Side-chain swaps in a nanobody against NADPH-flavin oxidoreductase

The surface that this nanobody covered on a gammaproteobacterial NADPH-flavin oxidoreductase was made mostly of helices and loops, with small residues lying among long, charged ones. All structures and binding effects described here were computed, and would take experiments to confirm.

Target sequence: MNPILEAQSSHRSIRQYTDKPIDESQLHRLIQCAQGAASSSFIQAYSLVQVTNKTNRQTIAALAGGQKWIESAAEFLIICADLSRVEYACIEQGFGALEGNTEHFITSTVDAALFAQNLMLGAESEGLGAVFIGGIRNDTNQIAELLNLPDQVYPVFGLCLGWPDAEPDLKPRLPVNVILHKDRYDNTRCETDVKAYDAQMEDYYQSRSGSQKNSNWSEQTAAAVQTKKREHMLSFLQERGFLKR

Starting nanobody: EVQLLESGGGEVQPGGSLRLSCAASGFTDSQAASSWYRQAPGKQREWVSTIMTGGDTRYAESVKGRFTISRDNAKNTLYLQMSSLRAEDTAVYYCAKFPATDDDDGEMAFHFLYWGQGTLVTVKP

Folding the sequences together gives this model.
Amino acid sequence: MNPILEAQSSHRSIRQYTDKPIDESQLHRLIQCAQGAASSSFIQAYSLVQVTNKTNRQTIAALAGGQKWIESAAEFLIICADLSRVEYACIEQGFGALEGNTEHFITSTVDAALFAQNLMLGAESEGLGAVFIGGIRNDTNQIAELLNLPDQVYPVFGLCLGWPDAEPDLKPRLPVNVILHKDRYDNTRCETDVKAYDAQMEDYYQSRSGSQKNSNWSEQTAAAVQTKKREHMLSFLQERGFLKR
Amino acid sequence: EVQLLESGGGEVQPGGSLRLSCAASGFTDSQAASSWYRQAPGKQREWVSTIMTGGDTRYAESVKGRFTISRDNAKNTLYLQMSSLRAEDTAVYYCAKFPATDDDDGEMAFHFLYWGQGTLVTVKP
Repeated sequence: MNPILEAQSSHRSIRQYTDKPIDESQLHRLIQCAQGAASSSFIQAYSLVQVTNKTNRQTIAALAGGQKWIESAAEFLIICADLSRVEYACIEQGFGALEGNTEHFITSTVDAALFAQNLMLGAESEGLGAVFIGGIRNDTNQIAELLNLPDQVYPVFGLCLGWPDAEPDLKPRLPVNVILHKDRYDNTRCETDVKAYDAQMEDYYQSRSGSQKNSNWSEQTAAAVQTKKREHMLSFLQERGFLKR
Repeated sequence: EVQLLESGGGEVQPGGSLRLSCAASGFTDSQAASSWYRQAPGKQREWVSTIMTGGDTRYAESVKGRFTISRDNAKNTLYLQMSSLRAEDTAVYYCAKFPATDDDDGEMAFHFLYWGQGTLVTVKP
């Protein structure tokens, strides 16, 4: 298996890091390489905020649910979906301001996610560990104020980068034939496939080297979806110029 | 059902002290990270303090040295000891909890915030 496929298949989120810093030149090169990610119509609707201020990291860690690795990571980045440059271009070309079309919420969010995943893979290929932080969306108003985010920009998630100080077990993914459908979506196998994966995840949670528990994918997913609604997100996005139409 | 109930608010003179309490029920992890927020009339909700899962504390700059967050895990109760109170501390104070999640939540963690009903603190001019 080539080095790229090995890196992709061996990913484990790392939440414990050494004190070793990441060189500024290394970070900039990783970001430059990550920009090779595909984007919708080459629009590249993303921006990064590098958070170096220790007090700001402490505030964000608290807002994100007490995620202490935000404070200890060598680098912490806020990945934003960013239509502000797009709006500037539309105005300069005589088309006026953006109107908040749902299409542009989708494409800017996807652009940011593809870029960020490419950044994480590149960092891991150089021996860094990483984890994405969805908890920054717990209080998006405070994050936007703290980072001075303008209209047409919203924080999608955070990314911690650091030199690994942990070796967590590899977590099983859904089998390929569960997620891959030939020609037509086939939902007739859902119950069987989910039950099989739940059994596999029960074995993983009971046998892993870290914190063990009695659980499965269905239990964890149902709890997450039913309790993590972040009801402020729609109004927040609309106030920032997204999801208006 | 998760329920958070704040108490201990009231009127106080400048320089005075109050202790707020937040009783939690419906949580499976009493050691989850927990926070206090406040909202003054006409202003946005403002973060005040957090006690982390490991017991470390974090404070907004405006309250450092005057407020102390603590918790009693056996009673599933969060506290905010407020001292040297000022007029600008007048607000409705809310407690918030982040349910503890397993080590997998960090990949694309959906950390969510439960809010209590709030307790009013008035610092007289």

Numbering ran sequentially along each chain, not by an antibody scheme. At the start, the binder's framework Trp47 and its second binding loop, CDR2, lay along the target helix around Ala62. The long CDR3 loop reached the target's Arg15, Lys171, Arg208 and Lys213. Each mutant was compared with the parent sequence, meaning the best design up to that point.

The first mutant changed CDR3 phenylalanine 112, which grazed the target's Asn138, to tyrosine. It ranked about the same. The new ring rested against target Thr227 and Lys228, but binder Phe110 lost contact with target Arg230, so gains and losses may have cancelled.

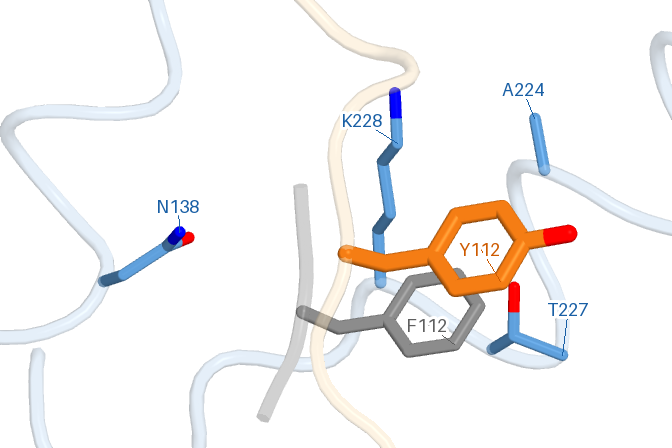
Phenylalanine 112 to tyrosine, with the old side chain gray, the new one orange, and target Asn138, Thr227 and Lys228 blue. Throughout, dashed lines are the polar contacts of just the one model drawn; the text goes by what most predictions agree on, which may be fewer bonds.

In CDR2, arginine 58 was swapped to lysine. The arginine had leaned on target Gln58 and formed a salt bridge with Glu71. This mutant was predicted to bind far worse, and it could not be placed reliably on the target. Lysine kept the charge, so the position may have needed something else, such as arginine's broad, flat end.

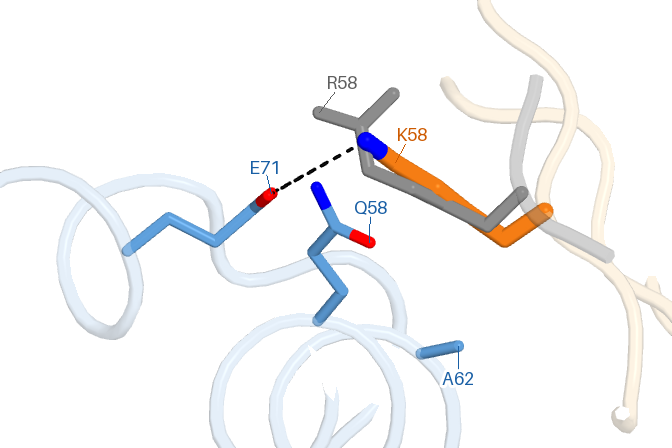
Arginine 58 to lysine beside target Gln58, Ala62 and Glu71.

The same swap was then paired with aspartate 102 to isoleucine, at a CDR3 position salt-bridged to target Lys213. The pair came out far behind in the prediction, with no dependable binding geometry. Since Lys58 alone had done likewise, the isoleucine's effect remained unknown.

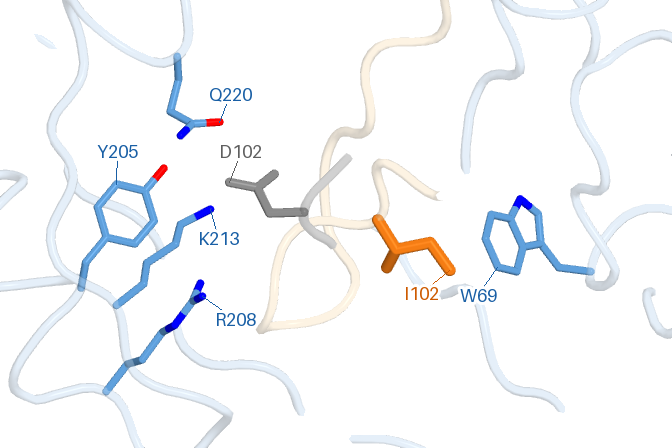
Aspartate 102 to isoleucine near target Tyr205, Arg208 and Lys213.

Another mutant combined glycine 54 to aspartate with arginine 58 to tyrosine, both in CDR2. The glycine had no steady partner, while the arginine met target Gln58 and Glu71. It ranked better and became the parent sequence. The binder shifted, Asp54 formed a salt bridge with target Lys68, and Tyr58 lay against target Gln58 and Ala62. Binder Trp47 and Thr50 also gained hydrogen bonds. Either the charge pair or the flat ring on the helix could have helped, but neither was tested alone.

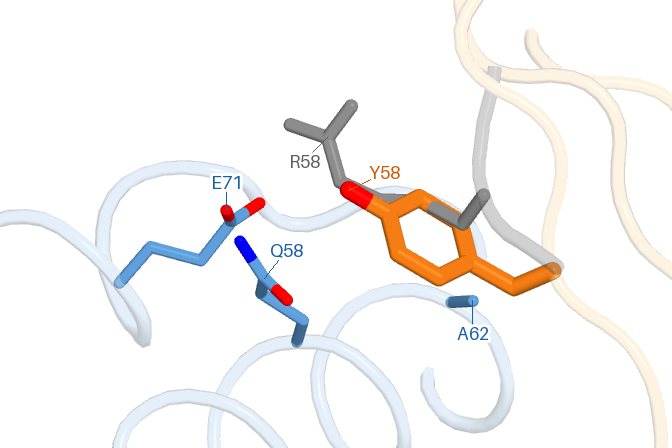
Arginine 58 to tyrosine beside target Gln58, Ala62 and Glu71.

Binder Asp102 now made a salt bridge with target Arg208 and a hydrogen bond to Ser211. Swapping aspartate 102 to proline was expected to hurt. Proline found no lasting partner, and the new hydrogen bonds of binder Trp47 and Thr50 disappeared. Its rigid backbone may have altered how the loop seated the binder.

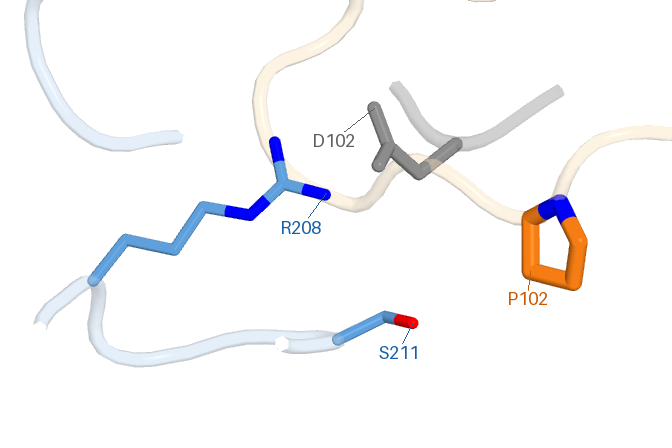
Aspartate 102 to proline with target Arg208 and Ser211.

Alanine 33 to glycine in CDR1 came together with phenylalanine 112 to arginine. The alanine had brushed target Gly65 and Gly66, and the ring now sat on Ala223 and Ala224. Predicted binding was far worse, and the model gave no trustworthy complex. A looser CDR1 or a charge beside the small nonpolar residues could have been responsible.

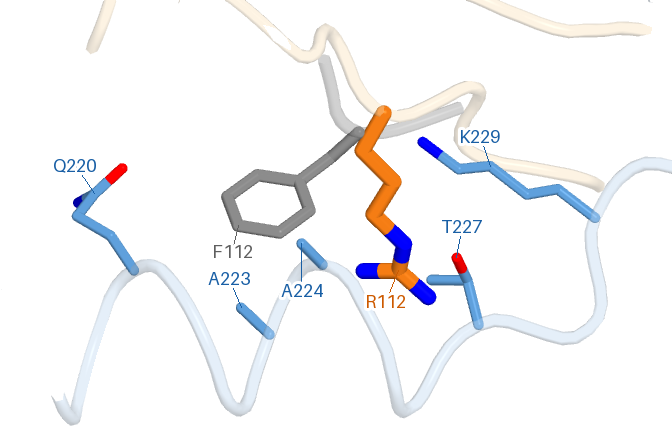
Phenylalanine 112 to arginine, overlaid on the parent's pose, near target Ala223, Ala224 and Lys229.

Alanine 109 to isoleucine enlarged a CDR3 residue in light contact with target Gly134 and Gly135. The swap was predicted to destabilize the complex greatly, leaving its geometry uncertain. A branched side chain probably lacked room so close to the target's backbone.

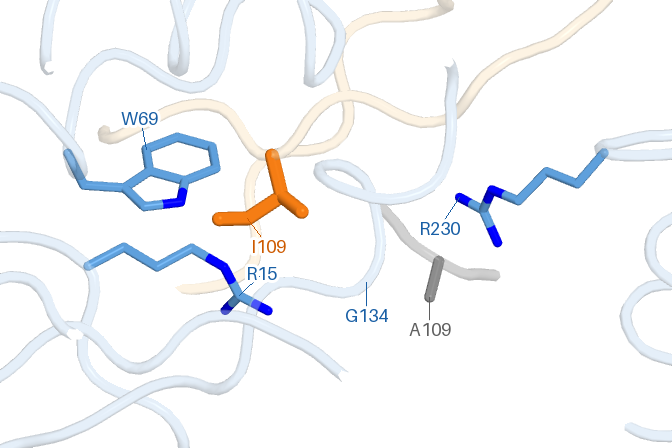
Alanine 109 to isoleucine, overlaid on the parent's pose, among target Arg15, Trp69, Gly134 and Arg230.

Its neighbor, methionine 108, which rested on target Gln67, was changed to asparagine. The mutant ranked worse. Asn108 touched target Phe132 instead, and binder Asp105 lost its salt bridge to target Arg208, although other contacts formed. A short polar amide was probably a poorer match than methionine for this partly nonpolar spot.

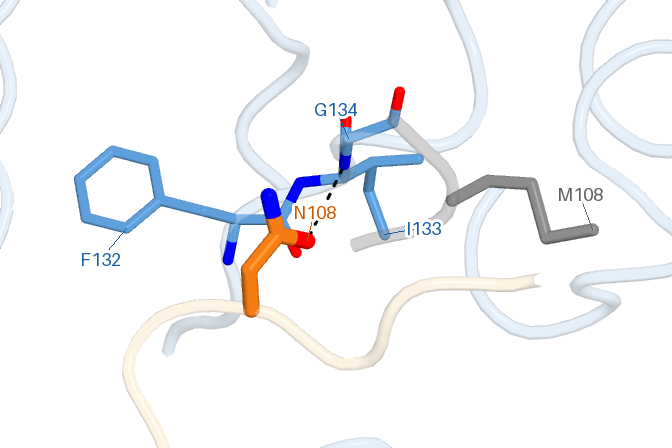
Methionine 108 to asparagine by target Phe132, Ile133 and Gly134, with the parent overlaid on the new pose.

Methionine 52 to tyrosine was tried with alanine 109 to leucine. The CDR2 methionine had nestled among target Ala61, Ala62, Gly66 and Lys68, and the alanine lay by Gly134 and Gly135. In the prediction this mutant fell far behind and found no convincing placement. Crowding at 109 would fit the isoleucine result, though the tyrosine may also have contributed.

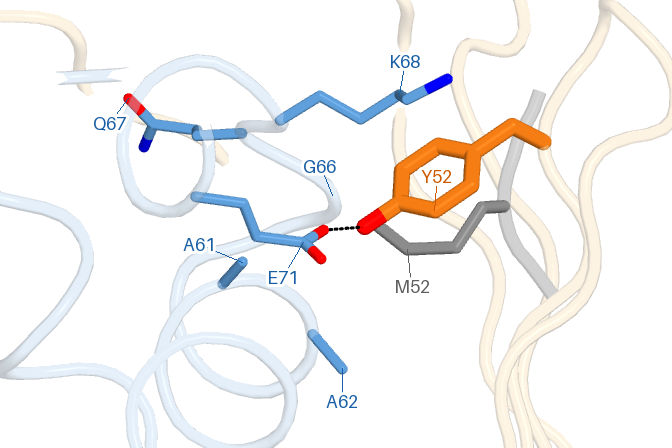
Methionine 52 to tyrosine among target Ala61, Ala62, Gly66 and Lys68.

Aspartate 104 to asparagine neutralized a CDR3 residue salt-bridged to target Arg208. The ranking hardly moved. Asn104 made a backbone hydrogen bond to target Arg15, and binder Asp102 paired with target Lys213, suggesting that this acidic loop could redistribute its contacts.

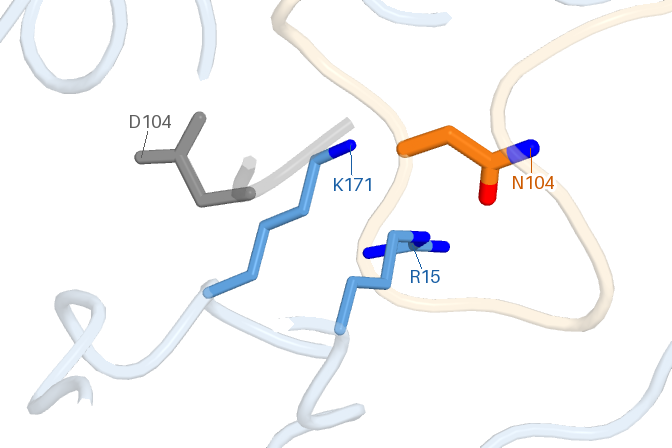
Aspartate 104 to asparagine near target Arg15 and Lys171, with the parent overlaid on the new pose.

Aspartate 102 to threonine was combined with glutamate 107 to tryptophan. The aspartate had engaged target Arg208 and Ser211, and the glutamate had touched Phe132. Predicted binding stayed about level. In a shifted pose, Thr102 had no regular partner, while Trp107 lay on target Gln67 and Trp69. The large ring may have offset a loss at 102, or threonine may simply have been easier to accommodate than proline.

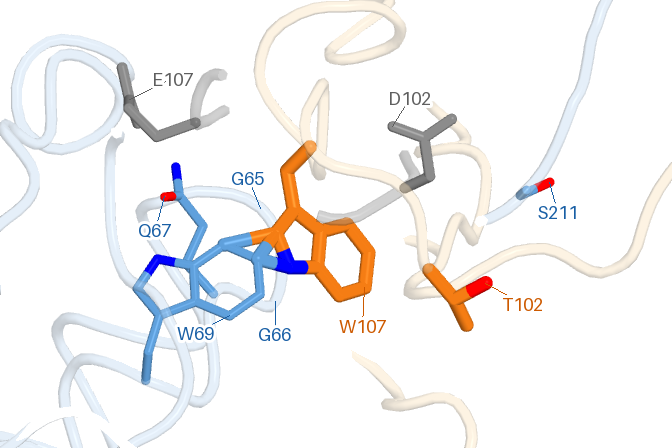
Glutamate 107 to tryptophan and aspartate 102 to threonine near target Gln67, Trp69 and Ser211, with the parent overlaid on the new pose.

Phenylalanine 110 to aspartate replaced a CDR3 ring that skimmed target Ala224 and Lys229. This mutant came out ahead in the prediction and became the parent sequence. Asp110 formed salt bridges with target Lys228 and Arg230, made a backbone hydrogen bond to Lys228 and touched Gly134. A carboxylate apparently suited this basic loop better than an uncharged ring.

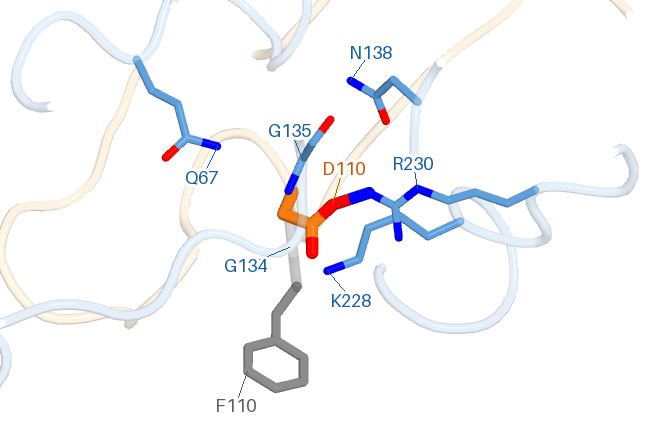
Phenylalanine 110 to aspartate near target Gly134, Lys228 and Arg230, with the earlier binder overlaid on the new pose.

Next, aspartate 54, the partner of target Lys68, was changed to asparagine. The swap was expected to make little difference. Asn54 only just reached the lysine, and binder Asp56 lost its own bridge to it. These charge pairs thus seemed dispensable, which pointed indirectly to Tyr58 as the source of the earlier gain.

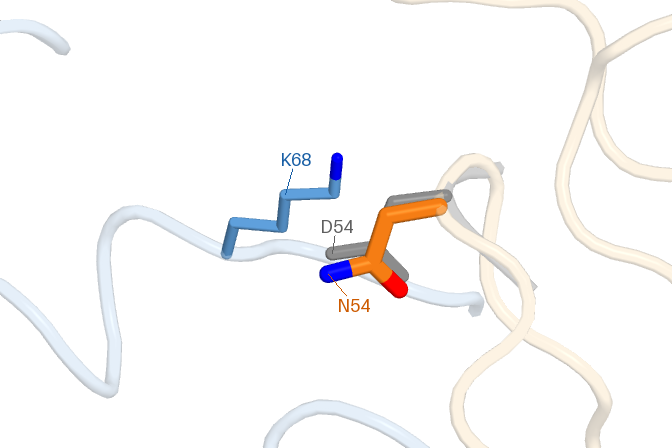
Aspartate 54 to asparagine beside target Lys68.

Aspartate 104 to leucine altered a residue that now hydrogen-bonded to target Tyr204 and paired with Arg208. It ranked roughly even with the parent sequence. Leu104 settled against target Gln16, while binder Asp105 took over both former partners, which probably cushioned the change.

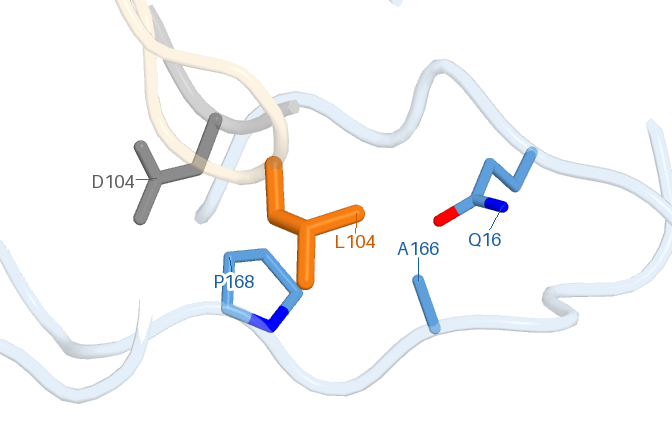
Aspartate 104 to leucine near target Gln16, Ala166 and Pro168, with the parent overlaid on the new pose.

Methionine 52 to lysine was joined by leucine 113 to histidine in CDR3. The methionine still covered the patch around target Ala62, and the leucine made a backbone hydrogen bond to Thr227. The mutant ranked far worse, with no well-defined complex. Placing a positive charge near target Lys68 was a plausible cause, but the histidine could not be ruled out.

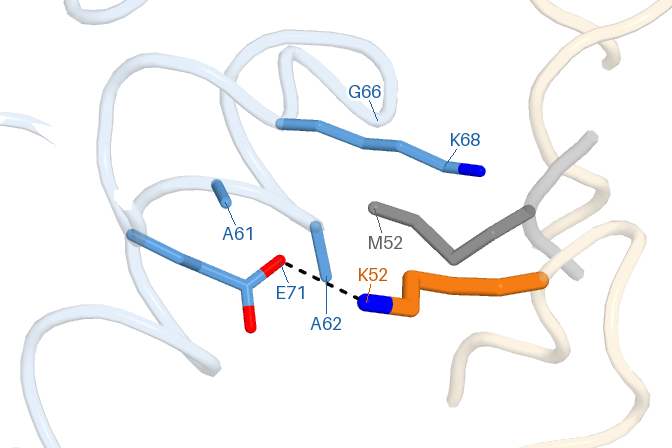
Methionine 52 to lysine among target Ala61, Ala62, Gly66 and Lys68.

Phenylalanine 112, then resting on target Ala223, was swapped to threonine. Little change in binding was predicted. Thr112 hydrogen-bonded to target Asn138 and touched Thr227 and Lys228, so an aromatic ring appeared unnecessary here.

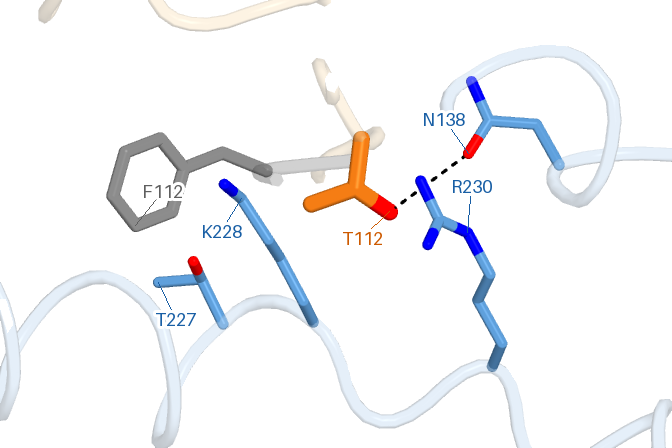
Phenylalanine 112 to threonine near target Asn138, Thr227 and Lys228, with the parent overlaid on the new pose.

Glycine 106 to aspartate added a side chain where CDR3 made a backbone hydrogen bond to target Arg15. The swap was predicted to stabilize the complex greatly and was carried forward. Asp106 kept that bond and added a salt bridge to target Lys228, while binder Tyr58 gained contacts with target Lys68 and Glu71. The likely benefit was another charge pair that left the backbone contact intact.

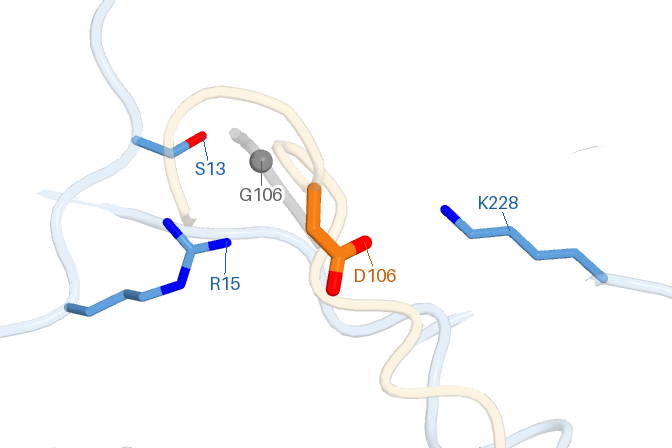
Glycine 106 to aspartate with target Ser13, Arg15 and Lys228.

That mutant, carrying Asp54, Tyr58, Asp106 and Asp110, was the best overall. It ranked far better than the start and had a confidently predicted interface.

Final nanobody: EVQLLESGGGEVQPGGSLRLSCAASGFTDSQAASSWYRQAPGKQREWVSTIMTDGDTYYAESVKGRFTISRDNAKNTLYLQMSSLRAEDTAVYYCAKFPATDDDDDEMADHFLYWGQGTLVTVKP

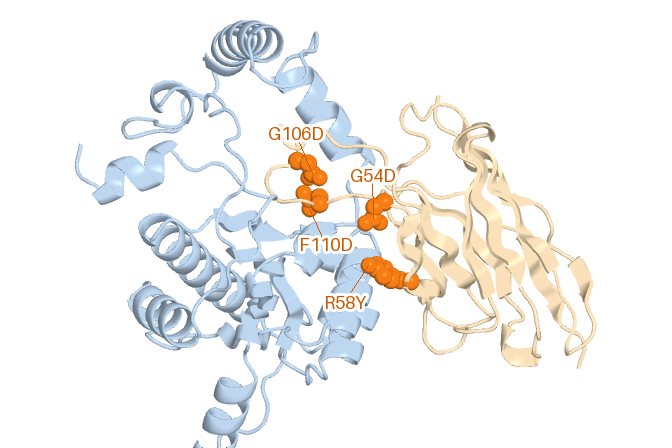
The whole final complex, with the target pale blue, the binder pale orange and side chains that differ from the start as orange spheres.

The predictions favored a binder that matched two kinds of surface. Along the helix around target Ala62, they favored close packing by binder Trp47, Thr50, Met52 and a side chain with a flat end at 58, tyrosine in the best design. Toward the target's basic loops they favored an acidic CDR3, especially aspartate at 106 facing target Lys228 and at 110 facing Lys228 and Arg230. Between those acids, they preferred nonpolar methionine at 108 and small alanine at 109, against target Phe132 to Gly135.

Binder positions 54 and 104 tolerated losing their charge, and 112 accepted tyrosine or threonine. The predictions argued against lysine at 58, proline at 102, asparagine at 108 and bulk at 109. Tyrosine or lysine at 52, glycine at 33, arginine at 112 and histidine at 113 also called for caution, though each was seen only alongside another swap.